# Tuning a minibinder against a DUF2750 protein

The target is a DUF2750 domain-containing protein from Gammaproteobacteria. Its site spans strands, helices and loops, where aromatic and aliphatic side chains lie among charged ones, many of them acidic.

Target sequence: MSSGSQIDKFYKEVIEKQVLWFGEFPDGTTLEFEVSDNKVSFPVWSSKSRILRLKKLAPELLSEIKPRGMVWSDFKEHMIPILHEKGRLVNLNLSGKGLTGFDLPLSSLVNNLEAQLSVS

Starting binder, 67 residues: MTEEERKLEEFRRRVRELKEEFRDELGDPEGYQAFFAAVKQAAKEHGVEYNPANAAVFYRLDRKYAQ

In silico complex, binder last:
Amino acid sequence: MSSGSQIDKFYKEVIEKQVLWFGEFPDGTTLEFEVSDNKVSFPVWSSKSRILRLKKLAPELLSEIKPRGMVWSDFKEHMIPILHEKGRLVNLNLSGKGLTGFDLPLSSLVNNLEAQLSVS
Amino acid sequence: MTEEERKLEEFRRRVRELKEEFRDELGDPEGYQAFFAAVKQAAKEHGVEYNPANAAVFYRLDRKYAQ
């Protein structure tokens, strides 16, 4: 499944359920990927099951991760400012054994989701 | 240290305590709603304006893996 199709599914599912999911290690730190020199991407998923499925596909990296979910209003108020301050990119519905995805500006997530929620 | 710095350090210590107290509830969105309500109340009690950057210690967003 292409990265564009996963991005479309991300927005469709979040608009419906209004919950964003991310991974957390046992020590309380969140899962992030270094994608190039000085660039870090924060993976976010539109469902808990997507994280659970990915853990089965990539256990060497992800076996210790616990899925954590926030409603969009909490994510926007509490997580977005931290990600912005740290200069993070995002990837949406990262999938597959190769951890395939597209790294996007944080503003793309915020602007697109807010625009679609205001129409819905 | 200034009074404002002391208040902020006390607030951050409380946030770490709250993170531990809510550890088992944070697997669900309802748990985060309750946790953030408690964080906002702690900010009020300690005389600190709530700003996610002031509470950033409770998330430790620095764990990274190469893709």

Every structure and outcome described here is computed, with no binding measurement to back it. Each mutant carries one or more swaps in the binder and is compared with the baseline, the best design so far, from which it is made.

## 1. Tyr32→Gln/Tyr50→Thr

Tyr32, in the binder's second helix, lies against the target's Phe22, Arg68, Gly69 and Met70. Loop residue Tyr50 rests on target His78 and hydrogen-bonds to it. The mutant ranks far worse, so the starting design stays. No reliable binding arrangement is predicted. Small polar side chains probably cannot cover the surface the rings did, though either swap could be responsible.

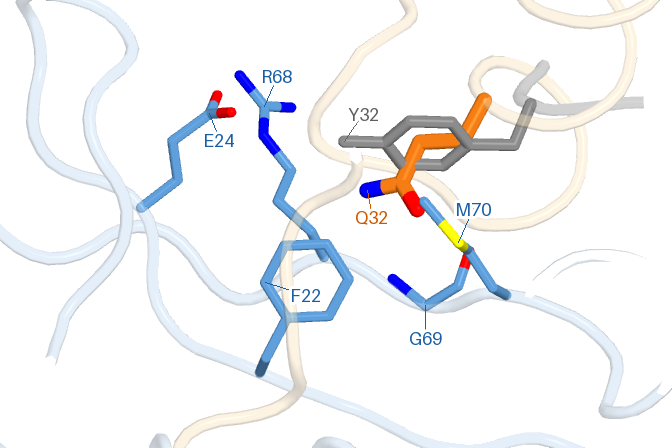
Tyr32→Gln laid onto the earlier pose, with the old side chain gray, the new one orange, and target residues including Phe22, Arg68 and Met70 blue. Here and below, any dashes link polar atoms that lie close in one sampled model; the text follows the consensus of the predictions, so the two can differ.

## 2. Arg23→Gln/Pro29→Leu

Arg23, in the binder's first helix, only grazes target Arg68, while Pro29 in the second sits against target Val19 and Gly69. This pair ranks worse and is dropped. The binder cannot be placed with confidence. Proline's closer involvement makes its loss the likelier cause, since leucine is also nonpolar but lacks the compact, rigid ring.

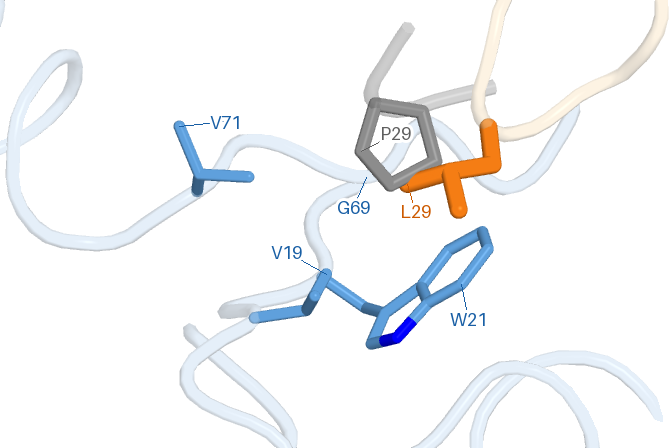
Pro29→Leu beside target Val19, Trp21, Gly69 and Val71.

## 3. Gln33→Thr/Tyr59→Asn

In the binder, second-helix Gln33 touches target Val71, and loop residue Tyr59 leans on target Met79 and Ile82. The mutant ranks far better and becomes the baseline. Thr33 hydrogen-bonds to target Asp74 through both side chain and backbone, while Asn59 has no lasting contact. A short hydroxyl side chain suits a nearby carboxylate, and removing tyrosine may let the loop settle differently. The two contributions cannot be separated.

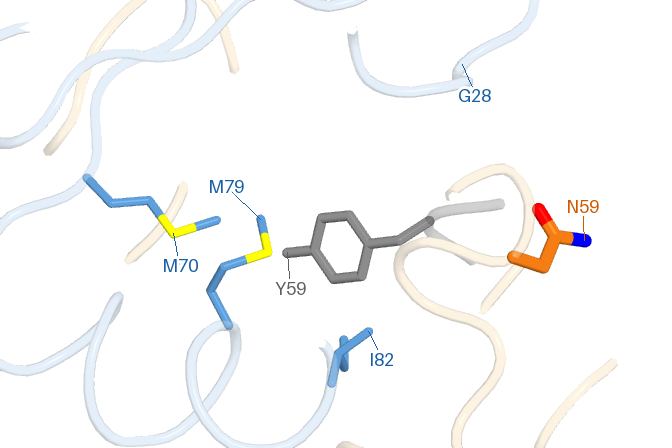
Tyr59→Asn with target Gly28, Met70, Met79 and Ile82.

## 4. Phe36→Ser/Arg63→Val

Phe36 extends from the binder's second helix onto target Met70, Asp74 and His78. Loop residue Arg63 has no consistent partner in this baseline. The result ranks far worse and is set aside. With no dependable model of the complex, the reason is an inference: serine probably leaves a gap where the phenyl ring sat.

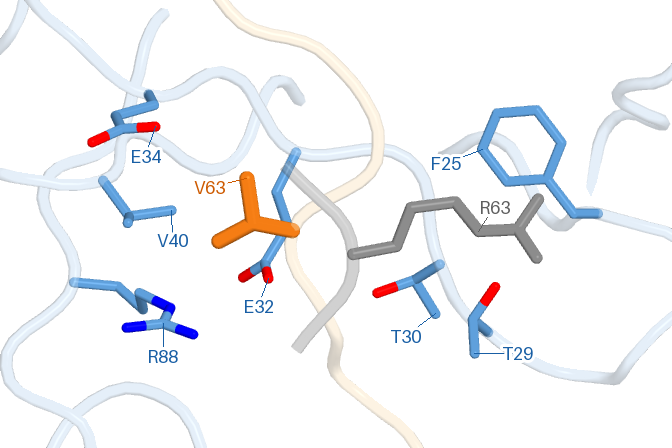
Arg63→Val near target Phe25, Thr29, Glu32 and Glu34.

## 5. Pro29→Asn/Arg63→Asn

Binder Pro29 now nestles among target Val19, Trp21, Gly69 and Met70, whereas Arg63 still holds nothing steadily. This mutant ranks far worse, leaving the baseline unchanged. Its position on the target is uncertain. Polar asparagine seems a poor match for the largely nonpolar patch around the proline, although the second swap may contribute.

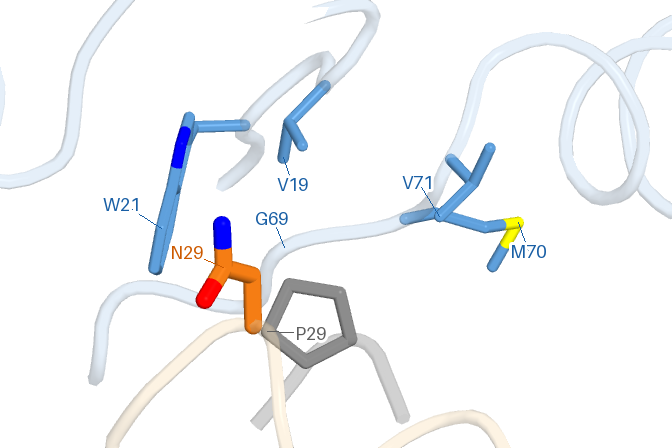
Pro29→Asn among target Val19, Trp21, Gly69 and Met70.

## 6. Ala56→Gly

Ala56 sits in the binder's loop without any stable target contact. Removing its methyl group gives a design that ranks far better, and Gly56 is carried forward. Glycine makes no steady contact either, but binder Asn59 gains a hydrogen bond to the backbone of target Asp27, while binder Leu26 loses its backbone bond to target Arg68. Glycine permits backbone angles that alanine disfavors, which may help the loop fit.

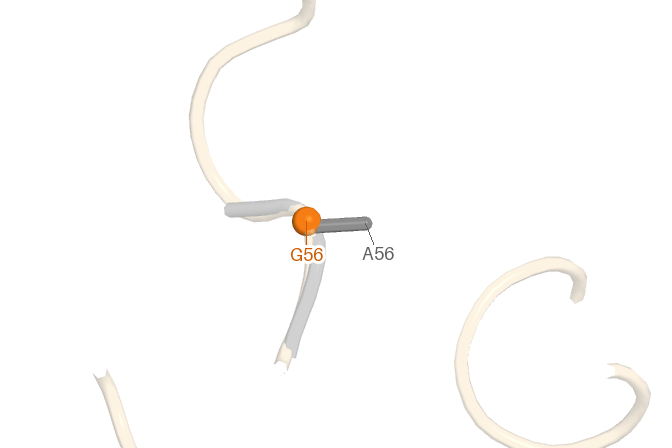
Ala56→Gly, with no target residue near enough to draw.

## 7. Phe58→Ser

The binder's loop presses Phe58 against target Phe22, Thr30, Met70 and Met79. Serine here ranks far worse, so phenylalanine stays. The binder shifts, Ser58 hydrogen-bonds to target Lys86, and Asn59 loses its bond to target Asp27. New hydrogen bonds, including some from the first helix, apparently cannot make up for taking a ring off this hydrophobic surface.

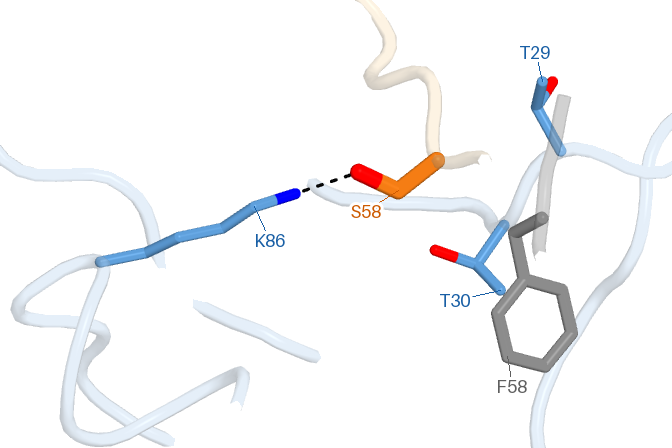
Phe58→Ser, with the old binder laid onto the new pose, near target Thr29, Thr30 and Lys86.

## 8. Tyr32→Phe/Asp62→Leu

Binder Tyr32 rests on target Arg68 and Met70, and loop residue Asp62 just brushes target Glu32. The combination ranks worse and is not kept. Phe32 retains target Met70 but trades Arg68 for Gly69, while Leu62 meets target Glu32 and Val40. The cost might come from the ring's altered seating or from putting a greasy side chain beside a carboxylate.

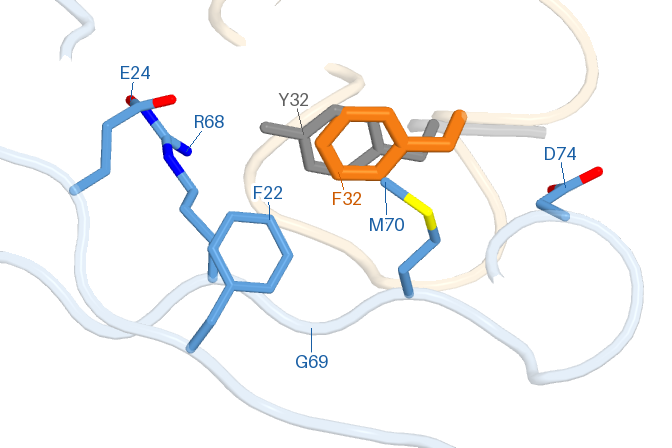
Tyr32→Phe with target Phe22, Arg68, Gly69 and Met70.

## 9. Ala53→Met/Lys64→Asn

Both swaps fall in the binder's loop, where Ala53 touches target Glu85 and Lys64 skims target Glu32 and Glu34. The baseline holds, as the mutant ranks worse. Met53 reaches target Ile82 as well as Glu85, and Asn64 lies against target Glu32. Added packing evidently guarantees nothing. Losing a positive charge near the glutamates may outweigh it, or methionine may crowd the loop.

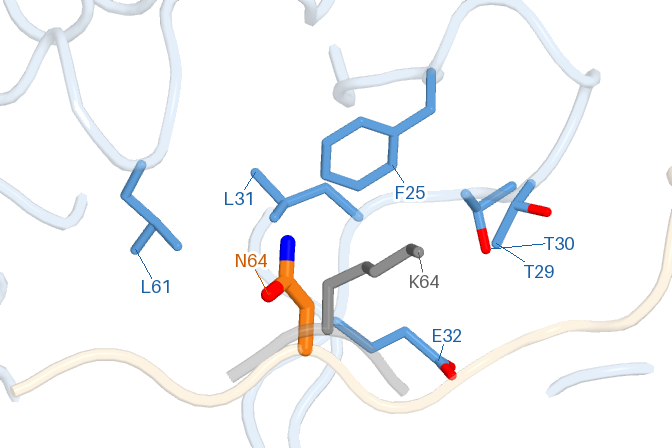
Lys64→Asn near target Phe25, Thr30, Leu31 and Glu32.

## 10. Asp62→Met/Lys64→Arg

Binder Asp62 and Lys64 make only glancing contact with target Glu32, and the lysine also with target Glu34. Swapping both ranks worse, so neither change is retained. Met62 settles against target Glu32 and Arg64 against target Glu34, without a salt bridge. These contacts do not explain the decline.

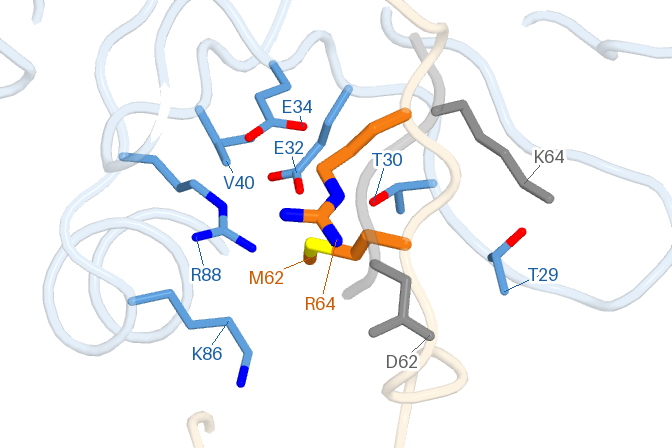
Asp62→Met/Lys64→Arg with target Glu32, Glu34, Val40 and Arg88.

## 11. Pro52→Phe/Ala66→His

In the binder's loop, Pro52 lies on target His78 and Pro81, and Ala66 scarcely reaches target Phe33. The mutant ranks far worse and is discarded. Phe52 contacts target His78, Met79 and Ile82, while His66 finds no steady partner. The binder moves, separating its Ala53 from target Glu85 and its Phe58 from target Phe22 and Met70. Plausibly, the new ring competes with Phe58 for space.

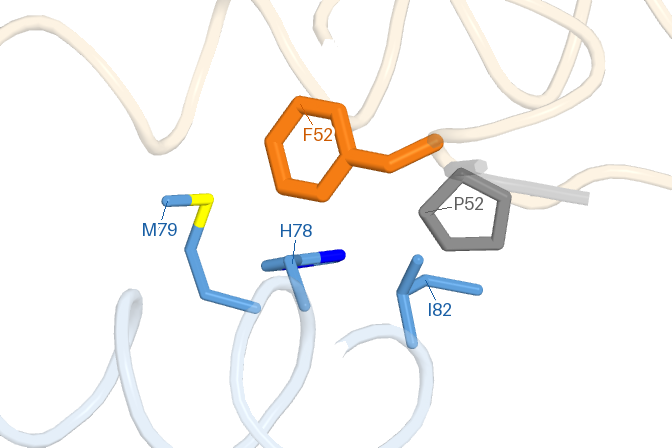
Pro52→Phe, with the old binder laid onto the new pose, beside target His78, Met79 and Ile82.

## 12. Lys19→Arg/Phe36→Tyr

Lys19, in the binder's first helix, forms a salt bridge with target Glu24, and Phe36 covers target Met70, Asp74 and His78. Together the swaps rank far worse, and the baseline stands. Arg19 keeps the bridge, but Tyr36 loses target Asp74, the pose changes, and binder Phe58 leaves target Phe22 and Met70. The added hydroxyl may not fit, though arginine cannot be cleared of blame.

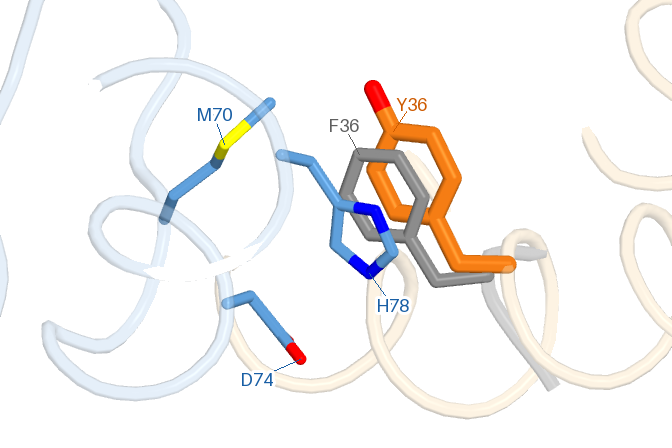
Phe36→Tyr with target Met70, Asp74 and His78.

## 13. Asn59→Arg

Binder Asn59 hydrogen-bonds to the backbone of target Asp27 and touches neighboring Gly28. With arginine the design ranks far worse, so asparagine remains. In a shifted pose, Arg59 meets target Phe25, bonds backbone to backbone with target Thr30 and Glu32, and forms a salt bridge with target Glu64. Meanwhile, binder Phe58 loses target Phe22 and Met70, and binder Tyr65 loses target Phe33. The polar gains seem to cost more valuable aromatic packing.

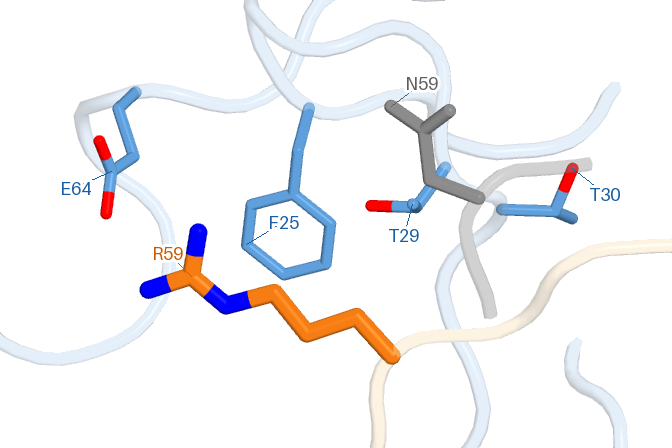
Asn59→Arg, with the old binder laid onto the new pose, near target Phe25, Thr29, Thr30 and Glu64.

## 14. Pro29→Ser

Binder Pro29 occupies the patch formed by target Val19, Trp21, Gly69 and Met70. This single swap ranks far worse and is rejected. No trustworthy placement emerges, just as when leucine or asparagine stood here. Because the change is now isolated, it suggests that proline itself matters, perhaps both fitting the patch and restraining the helix backbone.

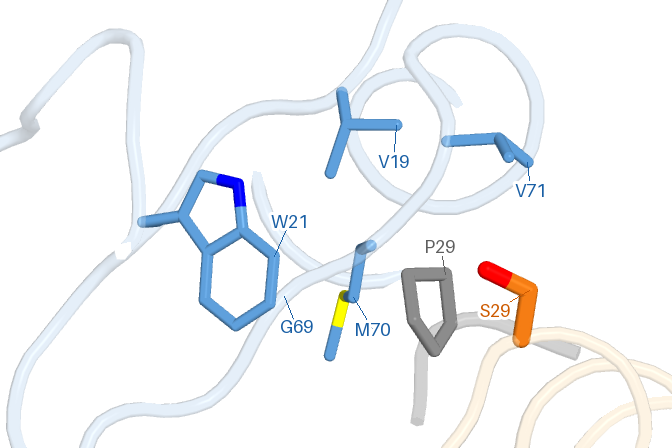
Pro29→Ser laid onto the earlier pose, beside target Val19, Trp21, Gly69 and Met70.

## 15. Tyr32→Trp/Asp62→Glu

Binder Tyr32 lies across target Arg68 and Met70, while Asp62 lightly touches target Glu32. The mutant ranks better and takes over as the baseline. Trp32 keeps the same partners, and Glu62 grazes target Arg88. Binder Arg60 gains a salt bridge with target Glu85, and Leu26 regains its backbone bond to target Arg68. In exchange, binder Pro29 and Phe58 lose target Met70, and Thr33 loses its backbone bond to target Asp74. The broader indole may cover its partners better, but neither swap can be credited alone.

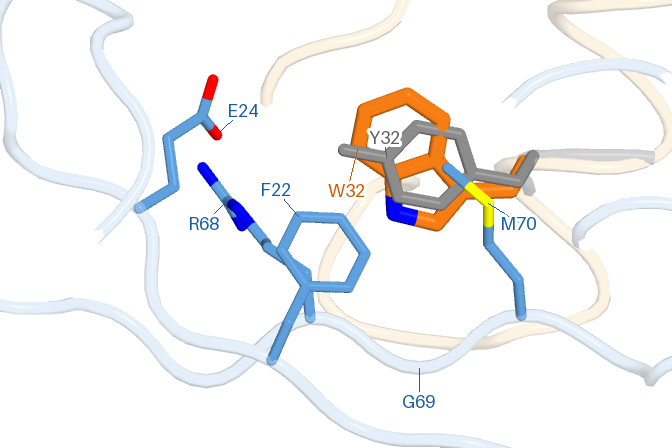
Tyr32→Trp with target Phe22, Arg68, Gly69 and Met70.

## 16. Arg63→Ala

In this baseline, binder Arg63 leans on target Phe25, forms a salt bridge with target Asp27 and hydrogen-bonds to target Thr29. Alanine ranks about the same, and the baseline is kept. Ala63 touches target Glu34 and Val40, while binder Tyr65 gains a hydrogen bond to the backbone of target Leu61. These may compensate, or the arginine's contacts, which come and go between baselines, may be worth little.

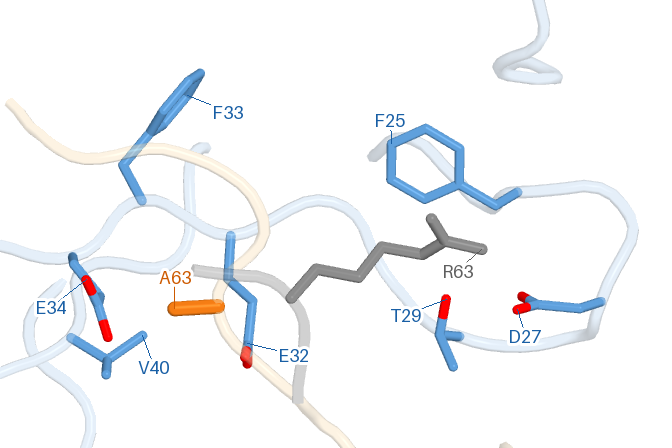
Arg63→Ala near target Phe25, Asp27, Thr29, Glu34 and Val40.

## 17. Trp32→Tyr/Pro52→Phe

Binder Trp32 covers target Arg68 and Met70, and Pro52 sits against target His78 and Pro81. The pair ranks far worse and is not adopted. Tyr32 retains only target Met70, and Phe52 lands on target Met79 and Ile82. As the binder shifts, its Phe58 loses target Phe22 and Glu24, and its Ala53 loses target Glu85. The resemblance to mutant 11 points to Phe52, although giving up tryptophan may add to the cost.

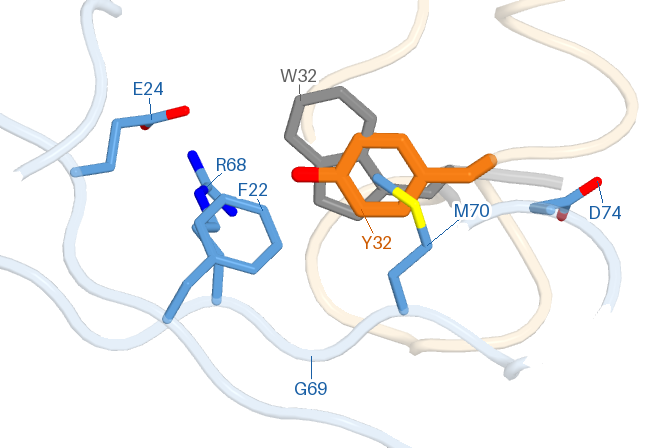
Trp32→Tyr with target Phe22, Glu24, Arg68 and Met70.

## What this target wants from a binder

The best design is mutant 15, which carries Tyr32→Trp/Gln33→Thr/Ala56→Gly/Tyr59→Asn/Asp62→Glu. It ranks far better than the start, and its interface is predicted with confidence.

Final sequence: MTEEERKLEEFRRRVRELKEEFRDELGDPEGWTAFFAAVKQAAKEHGVEYNPANAGVFNRLERKYAQ

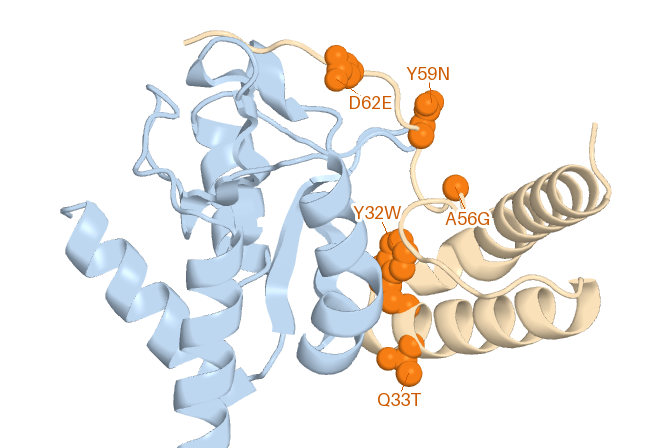
The final complex, with the target pale blue, the binder pale orange and side chains that differ from the start as orange spheres.

The predictions favor a second helix that presents rings to the target. Binder Pro29 fits against target Val19, Trp21 and Gly69, and binder Phe36 covers target Met70, Asp74 and His78. Position 32 appears to suit a large aromatic, with tryptophan over target Arg68 and Met70 in the best design. Around these, binder Thr33 hydrogen-bonds to target Asp74, and binder Lys19, Lys40 and Arg60 pair with target Glu24, Glu77 and Glu85, respectively, though none of these polar links is tested alone.

In the binder's loop, the predictions favor Phe58 on the hydrophobic surface around target Phe22, Met79 and Ile82, with flexible Gly56 nearby and compact Asn59 bonding to the target's backbone. Binder Tyr50 and Pro52 hold target His78, while binder Tyr65 lies against target Phe25, Phe33 and Leu61. Position 63 tolerates alanine.

The changes to avoid, on these predictions, are replacing binder Pro29, shrinking the interface aromatics to small polar residues, and adding bulk at positions 52 or 59. Even tyrosine at 36 and nonpolar residues at 62 are suspect, although they appear only in paired swaps. New contacts seem a poor trade whenever they shift the binder and pull its Phe58 away from the target's Phe22.